Side-chain changes in a nanobody modelled against a Fis family transcriptional regulator

The surface covered by the binder comprised a loop near the target's N-terminus and an adjoining helical patch. The target was a Fis family transcriptional regulator from the Terrabacteria group, possibly a single domain of it, and the binder was a nanobody. Nothing was measured experimentally; all structures and binding effects were computational predictions.

Target sequence: MTRRRYPVLTRDPITGGELIVTRLEGPESGVVIEGEFTLGWIARLTPDQLDFVGVLVRNRGNVQKVAVELGVAYNTARARLDDIVTSLGGAPDAEPPAPPPAPGPSRIDVLQRLRDGEIDFQTAMRLIEEGRR

Starting nanobody sequence: QVQLQESGGGLVQPGGSLRLSCAASGDLSNLLAVGWYRQAPGHQRELVAVKAVSGRIKYTESVKGRFTISRDNARKMVYLQMNSLKPEDTAVYYCNAIILVPRGTFGDAYHYWGQGTQVTVSS

A model of the two together, with the target as the first chain:
């Protein structure tokens, strides 16, 4: 007998505080997982903010398209995004971030060079340990 | 929409008893919990008792052992039996229903309230 399923609440509806997940079930496998689990960053956002995140991802991060889909002004959509960024512990975008430093050889690249005979084993291990030095 | 109507309030002497009733109507298909709150003059509304649809019940500490929340699903009624009443129990008592409201992938909760019923315990 299949029970009716409802969208999950992300906040305690009585206190406004945290909800703890104590039981998860996998309906196909029949697995039951019991414990105390948090909802993580999902719990930091309101349901409206969570819906906005879904809209944002569906529009590939294009805030103008989000504004059109939601029927709001661009600055309104931008402000909602800034609020979400703040709630997740980031800073609103005031300046493009500096380009990241050029990465050193990736571990994959170092291992390929070792396999190709361009460097010996001691050199490869040194590069991996230095993390790009 | 959900509508709630309380009844059963009144004046009672200390140590007396009252039974509050709450008639619920409207769409209760997504009900999460029912409860009773109270508000004395000059104070914020506070939880008295809540009963989740799972059957779990929580009381505020000052009423444990004296008050009992119950629900009759067939009649759409919520009750609060109040025994050993004290002057500090004097307040307007409100029936509450918490309804799950879908919002895309995640749910939200909406609180419905009755108009309130006055309970007065004479000192």
């Amino acid at each position: 007998m299949t029970r009716r399923r409802y969208p999950v609440l992300t906040r305690d509806p009585i206190t406004g505080g945290e909800l703890i997940v104590t039981r998860l079930e996998g309906p196909e496998s029949g697995v039951v997982i019991e414990g105390e689990f948090t909802l993580g960053w999902i719990a930091r956002l309101t349901p409206d903010q969570l819906d906005f995140v879904g809209v944002l991802v569906r529009n590939r991060g294009n805030v103008q398209k989000v504004a059109v889909e939601l029927g709001v002004a661009y600055n309104t959509a931008r402000a909602r995004l800034d609020d979400i960024v703040t709630s997740l512990g980031g800073a609103p975008d005031a300046e493009p971030p500096a380009p990241p430093p050029a990465p050193g050889p990736s571990r994959i690249d170092v291992l390929q060079r070792l396999r190709d005979g361009e460097i010996d084993f001691q050199t490869a291990m040194r590069l991996i340990e230095e993390g790009r030095r | 929409q959900v509508q709630l109507q309380e009844s059963g309030g009144g004046l009672v002497q200390p140590g007396g008893s009252l039974r509050l009733s709450c008639a619920a109507s409207g769409d209760l298909s997504n009900l999460l919990a029912v409860g009773w709150y109270r508000q004395a003059p000059g104070h914020q509304r506070e939880l008295v008792a809540v009963k989740a649809v799972s059957g779990r019940i929580k009381y505020t500490e000052s009423v444990k052992g004296r008050f009992t929340i119950s629900r009759d699903n067939a009649r759409k009624m919520v009750y609060l039996q109040m025994n050993s009443l004290k002057p500090e129990d004097t307040a307007v008592y409100y029936c509450n229903a918490i309804i799950l409201v879908p919002r895309g992938t995640f749910g939200d909760a909406y609180h419905y309230w009755g108009q309130g019923t006055q309970v007065t315990v004479s000192s």

Residues were numbered sequentially along each chain, not by an antibody scheme. Most initial contacts came from the binder's CDR3, which lay along the target loop from Tyr6 to Pro13 and reached helical residues Ile42, Pro47, Asp48 and Leu50. Each step was made on, and compared with, the template, meaning the best design up to that point.

1. Mutant T105Y showed enhanced predicted binding. In CDR3, Thr105 had only grazed target Pro7, whereas tyrosine rested against target Gly54 and hydrogen-bonded to Arg58. Glycine leaves a helix surface open to a flat ring, and this fit probably outweighed the lost contact between binder Ile98 and target Pro13. The variant became the template.

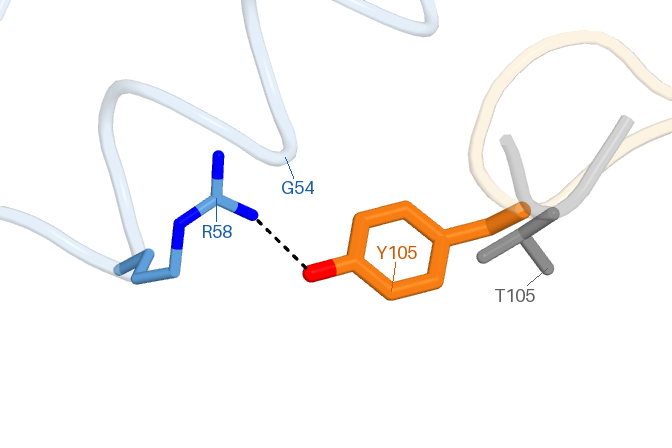
T105Y with target Gly54 and Arg58, showing the old side chain in gray, the new one in orange and target residues in blue. In every panel, a dashed line is a polar contact in that particular model; the text follows the consensus of the predictions, so the two can differ.

2. The modelled interaction of the G107F/A109I variant was far weaker than the template's. In CDR3, Gly107 had formed a backbone-to-backbone hydrogen bond with target Val8, and Ala109 had lain against target Pro13. The variant could not be placed reliably and was discarded. Added bulk may have forced the backbones apart, although this step did not separate the changes.

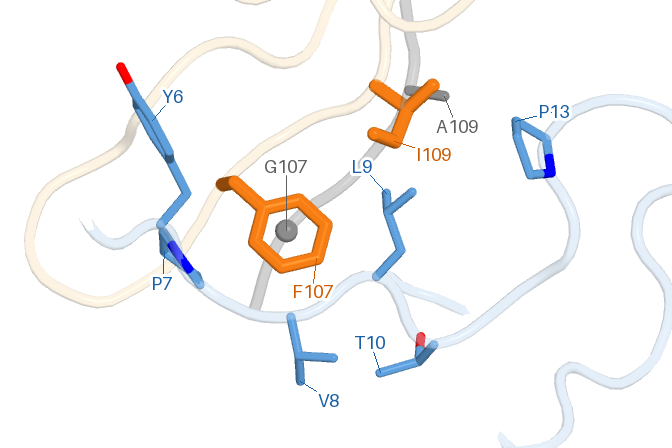
G107F and A109I superimposed on the template's pose, with target Tyr6 to Thr10 and Pro13.

3. The predicted effect of F106N on binding was strongly negative. The ring of CDR3 Phe106 had joined both parts of the site, touching target Val8 and Thr10 in the loop and Ile42 and Leu50 in the helical patch. The smaller, polar asparagine presumably could not fill this largely nonpolar space. No dependable pose emerged, and phenylalanine was retained.

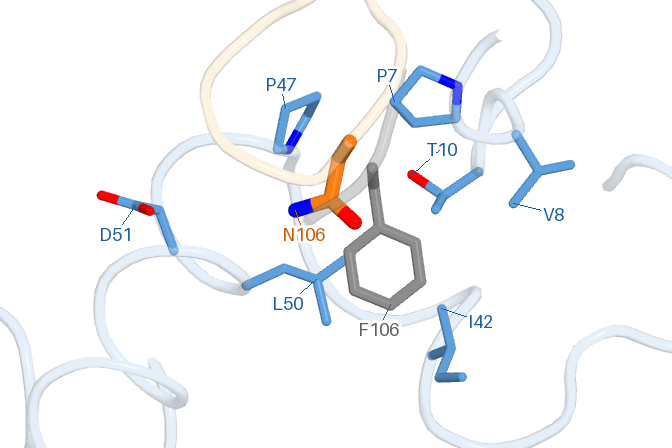
F106N among target residues including Val8, Thr10, Ile42 and Leu50.

4. For mutant G107F, computed binding was greatly diminished. This change alone left the binder without a credible placement, so it was sufficient to account for step 2. Glycine, having no side chain, probably allowed the close approach needed for the backbone bond to target Val8. The template was kept.

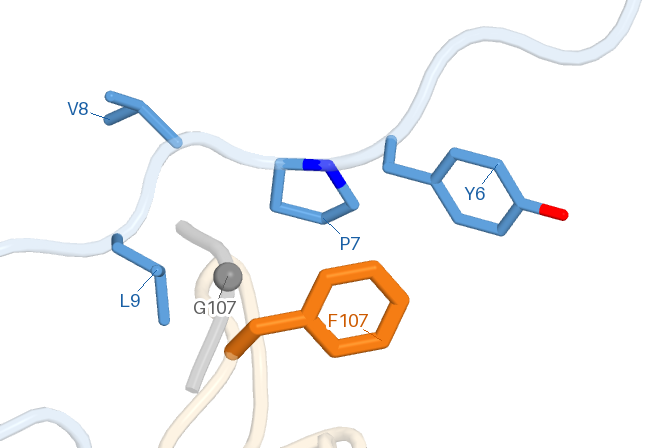
G107F beside target Tyr6, Pro7, Val8 and Leu9.

5. The F106R/A109L variant lost much predicted binding strength against the template. Its pose was uncertain, and it was dropped. Arginine would bring a charge next to target Ile42 and Leu50, a likely penalty in view of step 3, but leucine might also have crowded target Pro13.

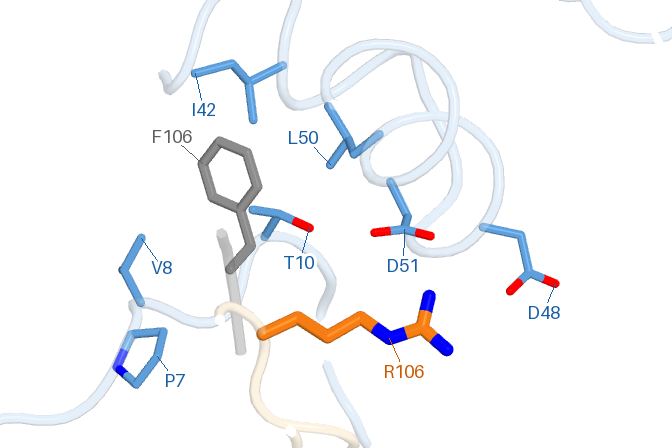
F106R overlaid on the template's pose, near target Val8, Thr10, Ile42 and Leu50.

6. The combined effect of L100Y, Y105S and F106L on predicted binding was negative. With no trustworthy model of the complex, the loss could not be assigned to any one of these CDR3 changes. Serine was probably too short to reach target Arg58, and leucine offered less surface than the phenylalanine ring. None of the changes was adopted from this step.

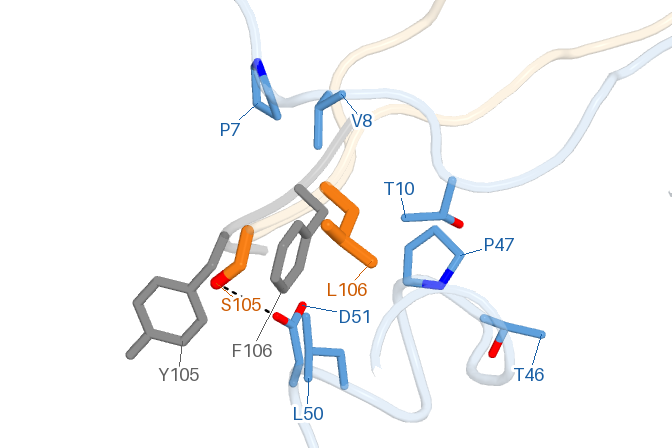
F106L and Y105S with target residues including Val8, Thr10, Leu50 and Asp51.

7. Mutant L100Y/P102E had enhanced predicted binding and became the template. In CDR3, Tyr100 preserved leucine's packing against target Tyr6 and Leu9 and added a hydrogen bond to the Pro7 backbone. Binder Pro102 had scarcely reached target Pro7, whereas Glu102 lay against it and formed a salt bridge with target Arg4. Binder Leu32 also gained contact with target Pro13, and binder Ile98 with Pro13 and Ile14. Adding polar bonds while keeping the packing plausibly explained the gain, though neither change was tested alone.

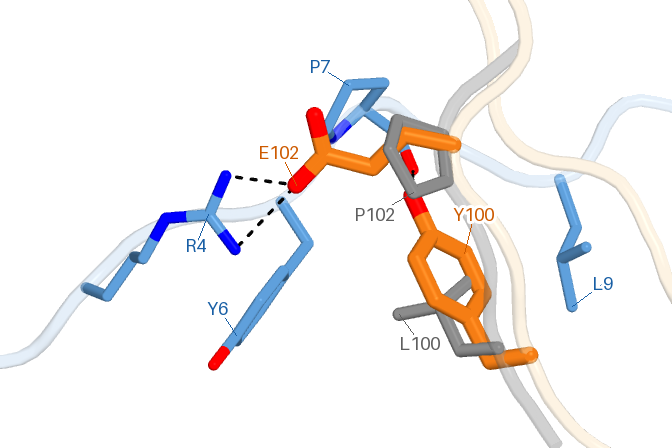
L100Y and P102E with target Arg4, Tyr6, Pro7 and Leu9.

8. The computed interaction of the I98V variant kept roughly the strength of the template. At the base of CDR3, the shorter valine only brushed target Pro13 and Ile14, against which isoleucine had packed. Close packing here apparently contributed little. Ile98 remained in the template.

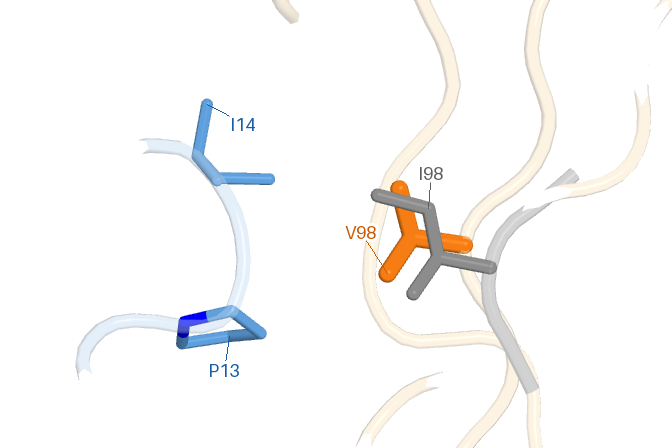
I98V facing target Pro13 and Ile14.

9. The predicted effect of R103K on binding was about neutral. Like arginine at this CDR3 position, lysine lay against target Pro47 and formed a salt bridge with Asp48, suggesting that either long, positively charged side chain could serve. The change was not carried forward.

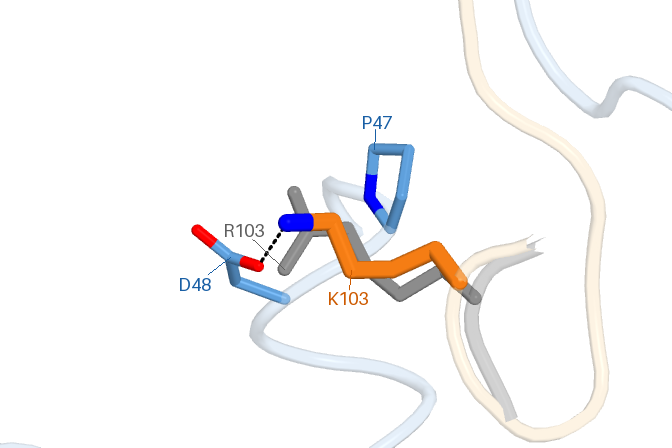
R103K beside target Pro47 and Asp48.

10. In mutant G107N, predicted binding was sharply diminished, and no reliable pose was found. A modest polar side chain thus fared as poorly as a large aromatic one. The pairing with target Val8 seemed to need glycine's small size or its backbone flexibility, and Gly107 stayed.

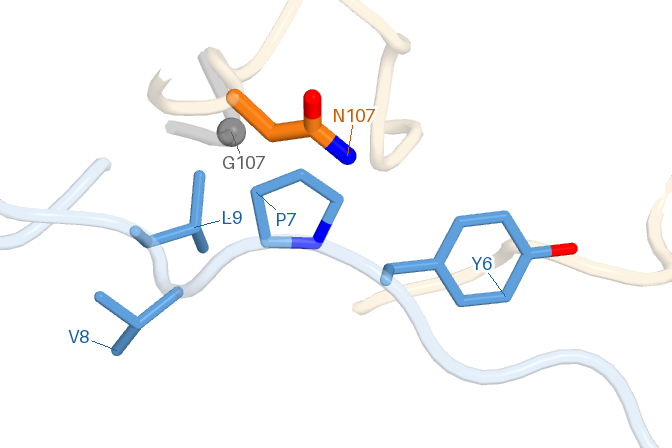
G107N alongside target Tyr6 to Leu9.

11. The modelled interaction of the I98T/R103Y/F106L variant lost strength against the template, which was retained. Binder Thr98 touched target Ile14 but no longer Pro13, and binder Tyr103 replaced the salt bridge to target Asp48 with packing and a hydrogen bond. Binder Leu106 kept target Thr10 and Leu50 and gained Pro47, but lost Val8 and Ile42. Binder Tyr105 also came away from target Gly54. The missing charge pair and poorer filling at position 106 were both plausible causes.

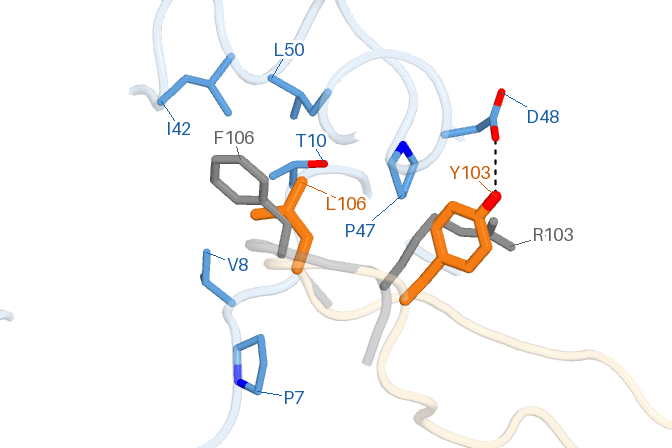
F106L and R103Y with target residues including Val8, Ile42, Pro47, Asp48 and Leu50.

12. The effect of Y100A on computed binding was negative. Alanine kept none of tyrosine's contacts with target Tyr6, Pro7 and Leu9. Binder Glu102 lost its salt bridge to target Arg4, and binder Leu32 and Ile98 lost contact with target Pro13 and Ile14, respectively. New packing and a hydrogen bond between binder Asn30 and target Tyr6 did not compensate. Tyr100, which was kept, appeared to support the surrounding interface as well as making its own contacts.

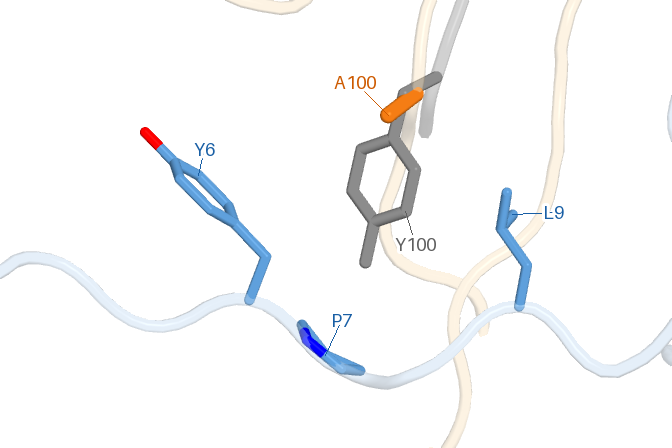
Y100A with target Tyr6, Pro7 and Leu9.

13. For mutant L28M/V53I, predicted binding was essentially preserved. Neither position 28 in CDR1 nor position 53 in CDR2 consistently touched the target before or after, which probably explained the tolerance. The template was unchanged.

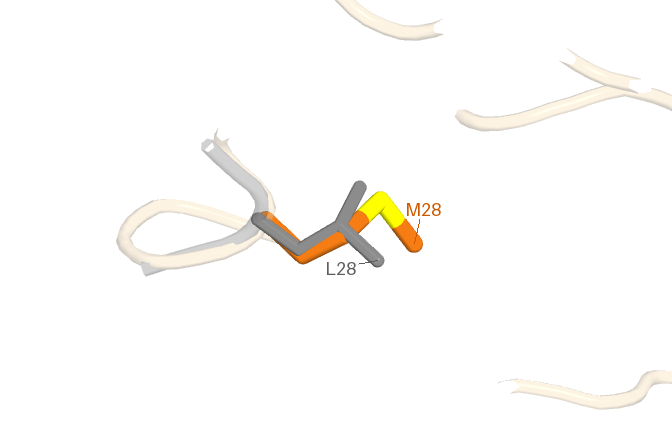
L28M, with no target residue near enough to be drawn.

14. The L32I variant approximately matched the template in predicted binding strength. Both isomers at this CDR1 position rested on target Pro13, as suited their similar size and hydrophobicity. Binder Ile98 lost contact with target Ile14 at no evident cost, consistent with step 8. Leu32 was retained.

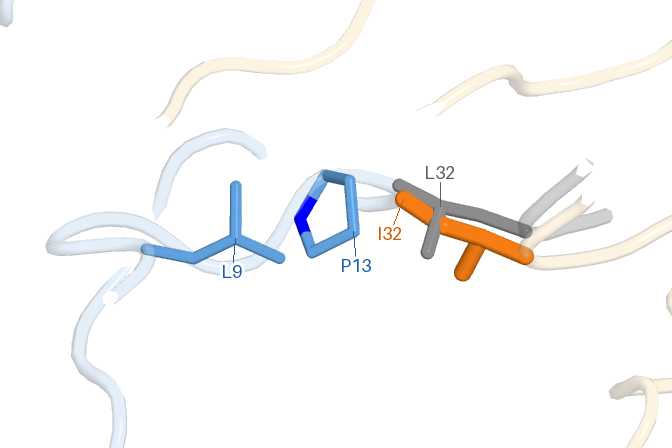
L32I near target Leu9 and Pro13.

15. The joint effect of L28M, V50A and G104T on predicted binding was positive, and the variant became the template. Local contacts changed little: CDR1 Met28 made no stable contact, CDR2 Ala50 still met target Ile14, and CDR3 Thr104 only skimmed target Asp51. Elsewhere, binder framework residues engaged target Ile14, Tyr37 by a hydrogen bond to its backbone and Leu47 by packing. Binder Arg103 added a salt bridge to target Asp51. Alanine may have let Ile14 approach the framework, and threonine may have steadied CDR3, but no change was isolated. Step 13 made L28M the least likely contributor.

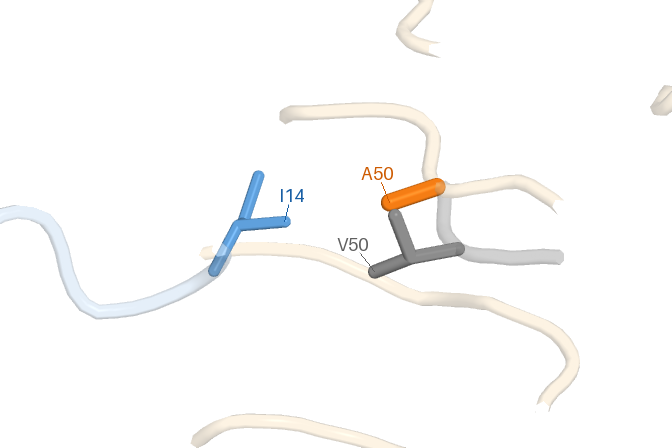
V50A beside target Ile14.

16. Mutant Y105N/A109T showed diminished predicted binding and was not kept. Binder Tyr105 had covered target Asp51 and Gly54 and hydrogen-bonded to Arg58, whereas asparagine only hydrogen-bonded to Asp51. Binder Thr109 kept target Pro13 and added Leu9. Loss of the ring was therefore the likelier cause, although the changes were not separated.

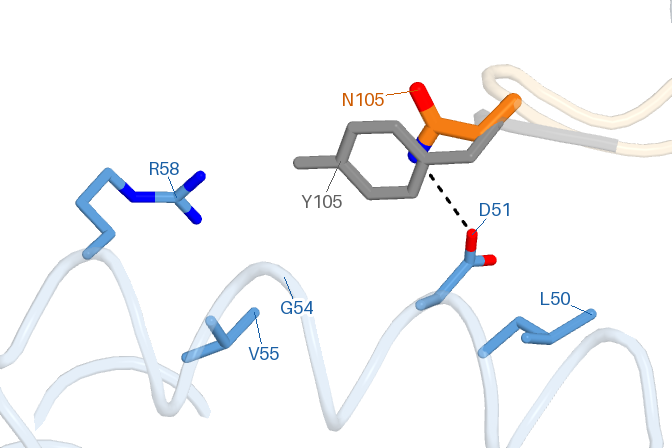
Y105N with target Leu50, Asp51, Gly54, Val55 and Arg58.

The best design came from step 15 and carried L28M, V50A, L100Y, P102E, G104T and T105Y. It was predicted to bind far better than the starting nanobody, and its interface was modelled with moderate confidence.

Final nanobody sequence: QVQLQESGGGLVQPGGSLRLSCAASGDMSNLLAVGWYRQAPGHQRELVAAKAVSGRIKYTESVKGRFTISRDNARKMVYLQMNSLKPEDTAVYYCNAIIYVERTYFGDAYHYWGQGTQVTVSS

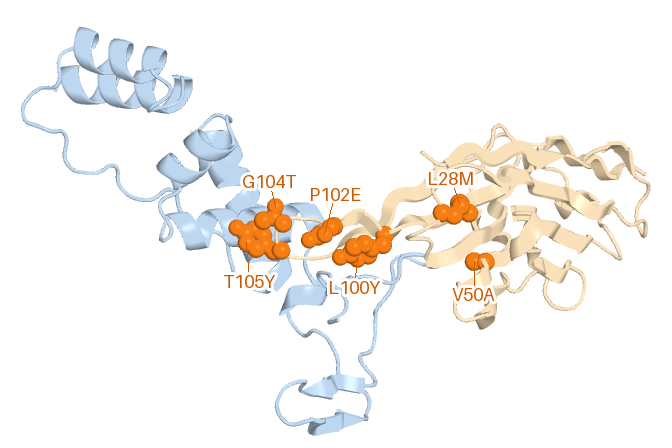
The final complex, with the target in pale blue, the binder in pale orange and side chains differing from the start as orange spheres.

Overall, the predictions favored a CDR3 that spanned the target's loop and helical patch. At its center, binder position 107 needed glycine for backbone pairing with target Val8, and position 106 favored phenylalanine against target Thr10, Ile42 and Leu50. On either side, binder tyrosines combined packing with hydrogen bonding, Tyr100 along target Tyr6, Pro7 and Leu9, and Tyr105 at target Asp51, Gly54 and Arg58. The favored design also matched charges, with glutamate at binder position 102 facing target Arg4 and a basic side chain at 103 facing target Asp48, and it combined a small residue at 50 with framework contacts to target Ile14. Conservative changes were tolerated at binder positions 28, 32, 53 and 98. The predictions argued most strongly against a side chain at 107 or a polar one at 106, and also disfavored designs that replaced the rings at 100, 105 or 106 with smaller groups.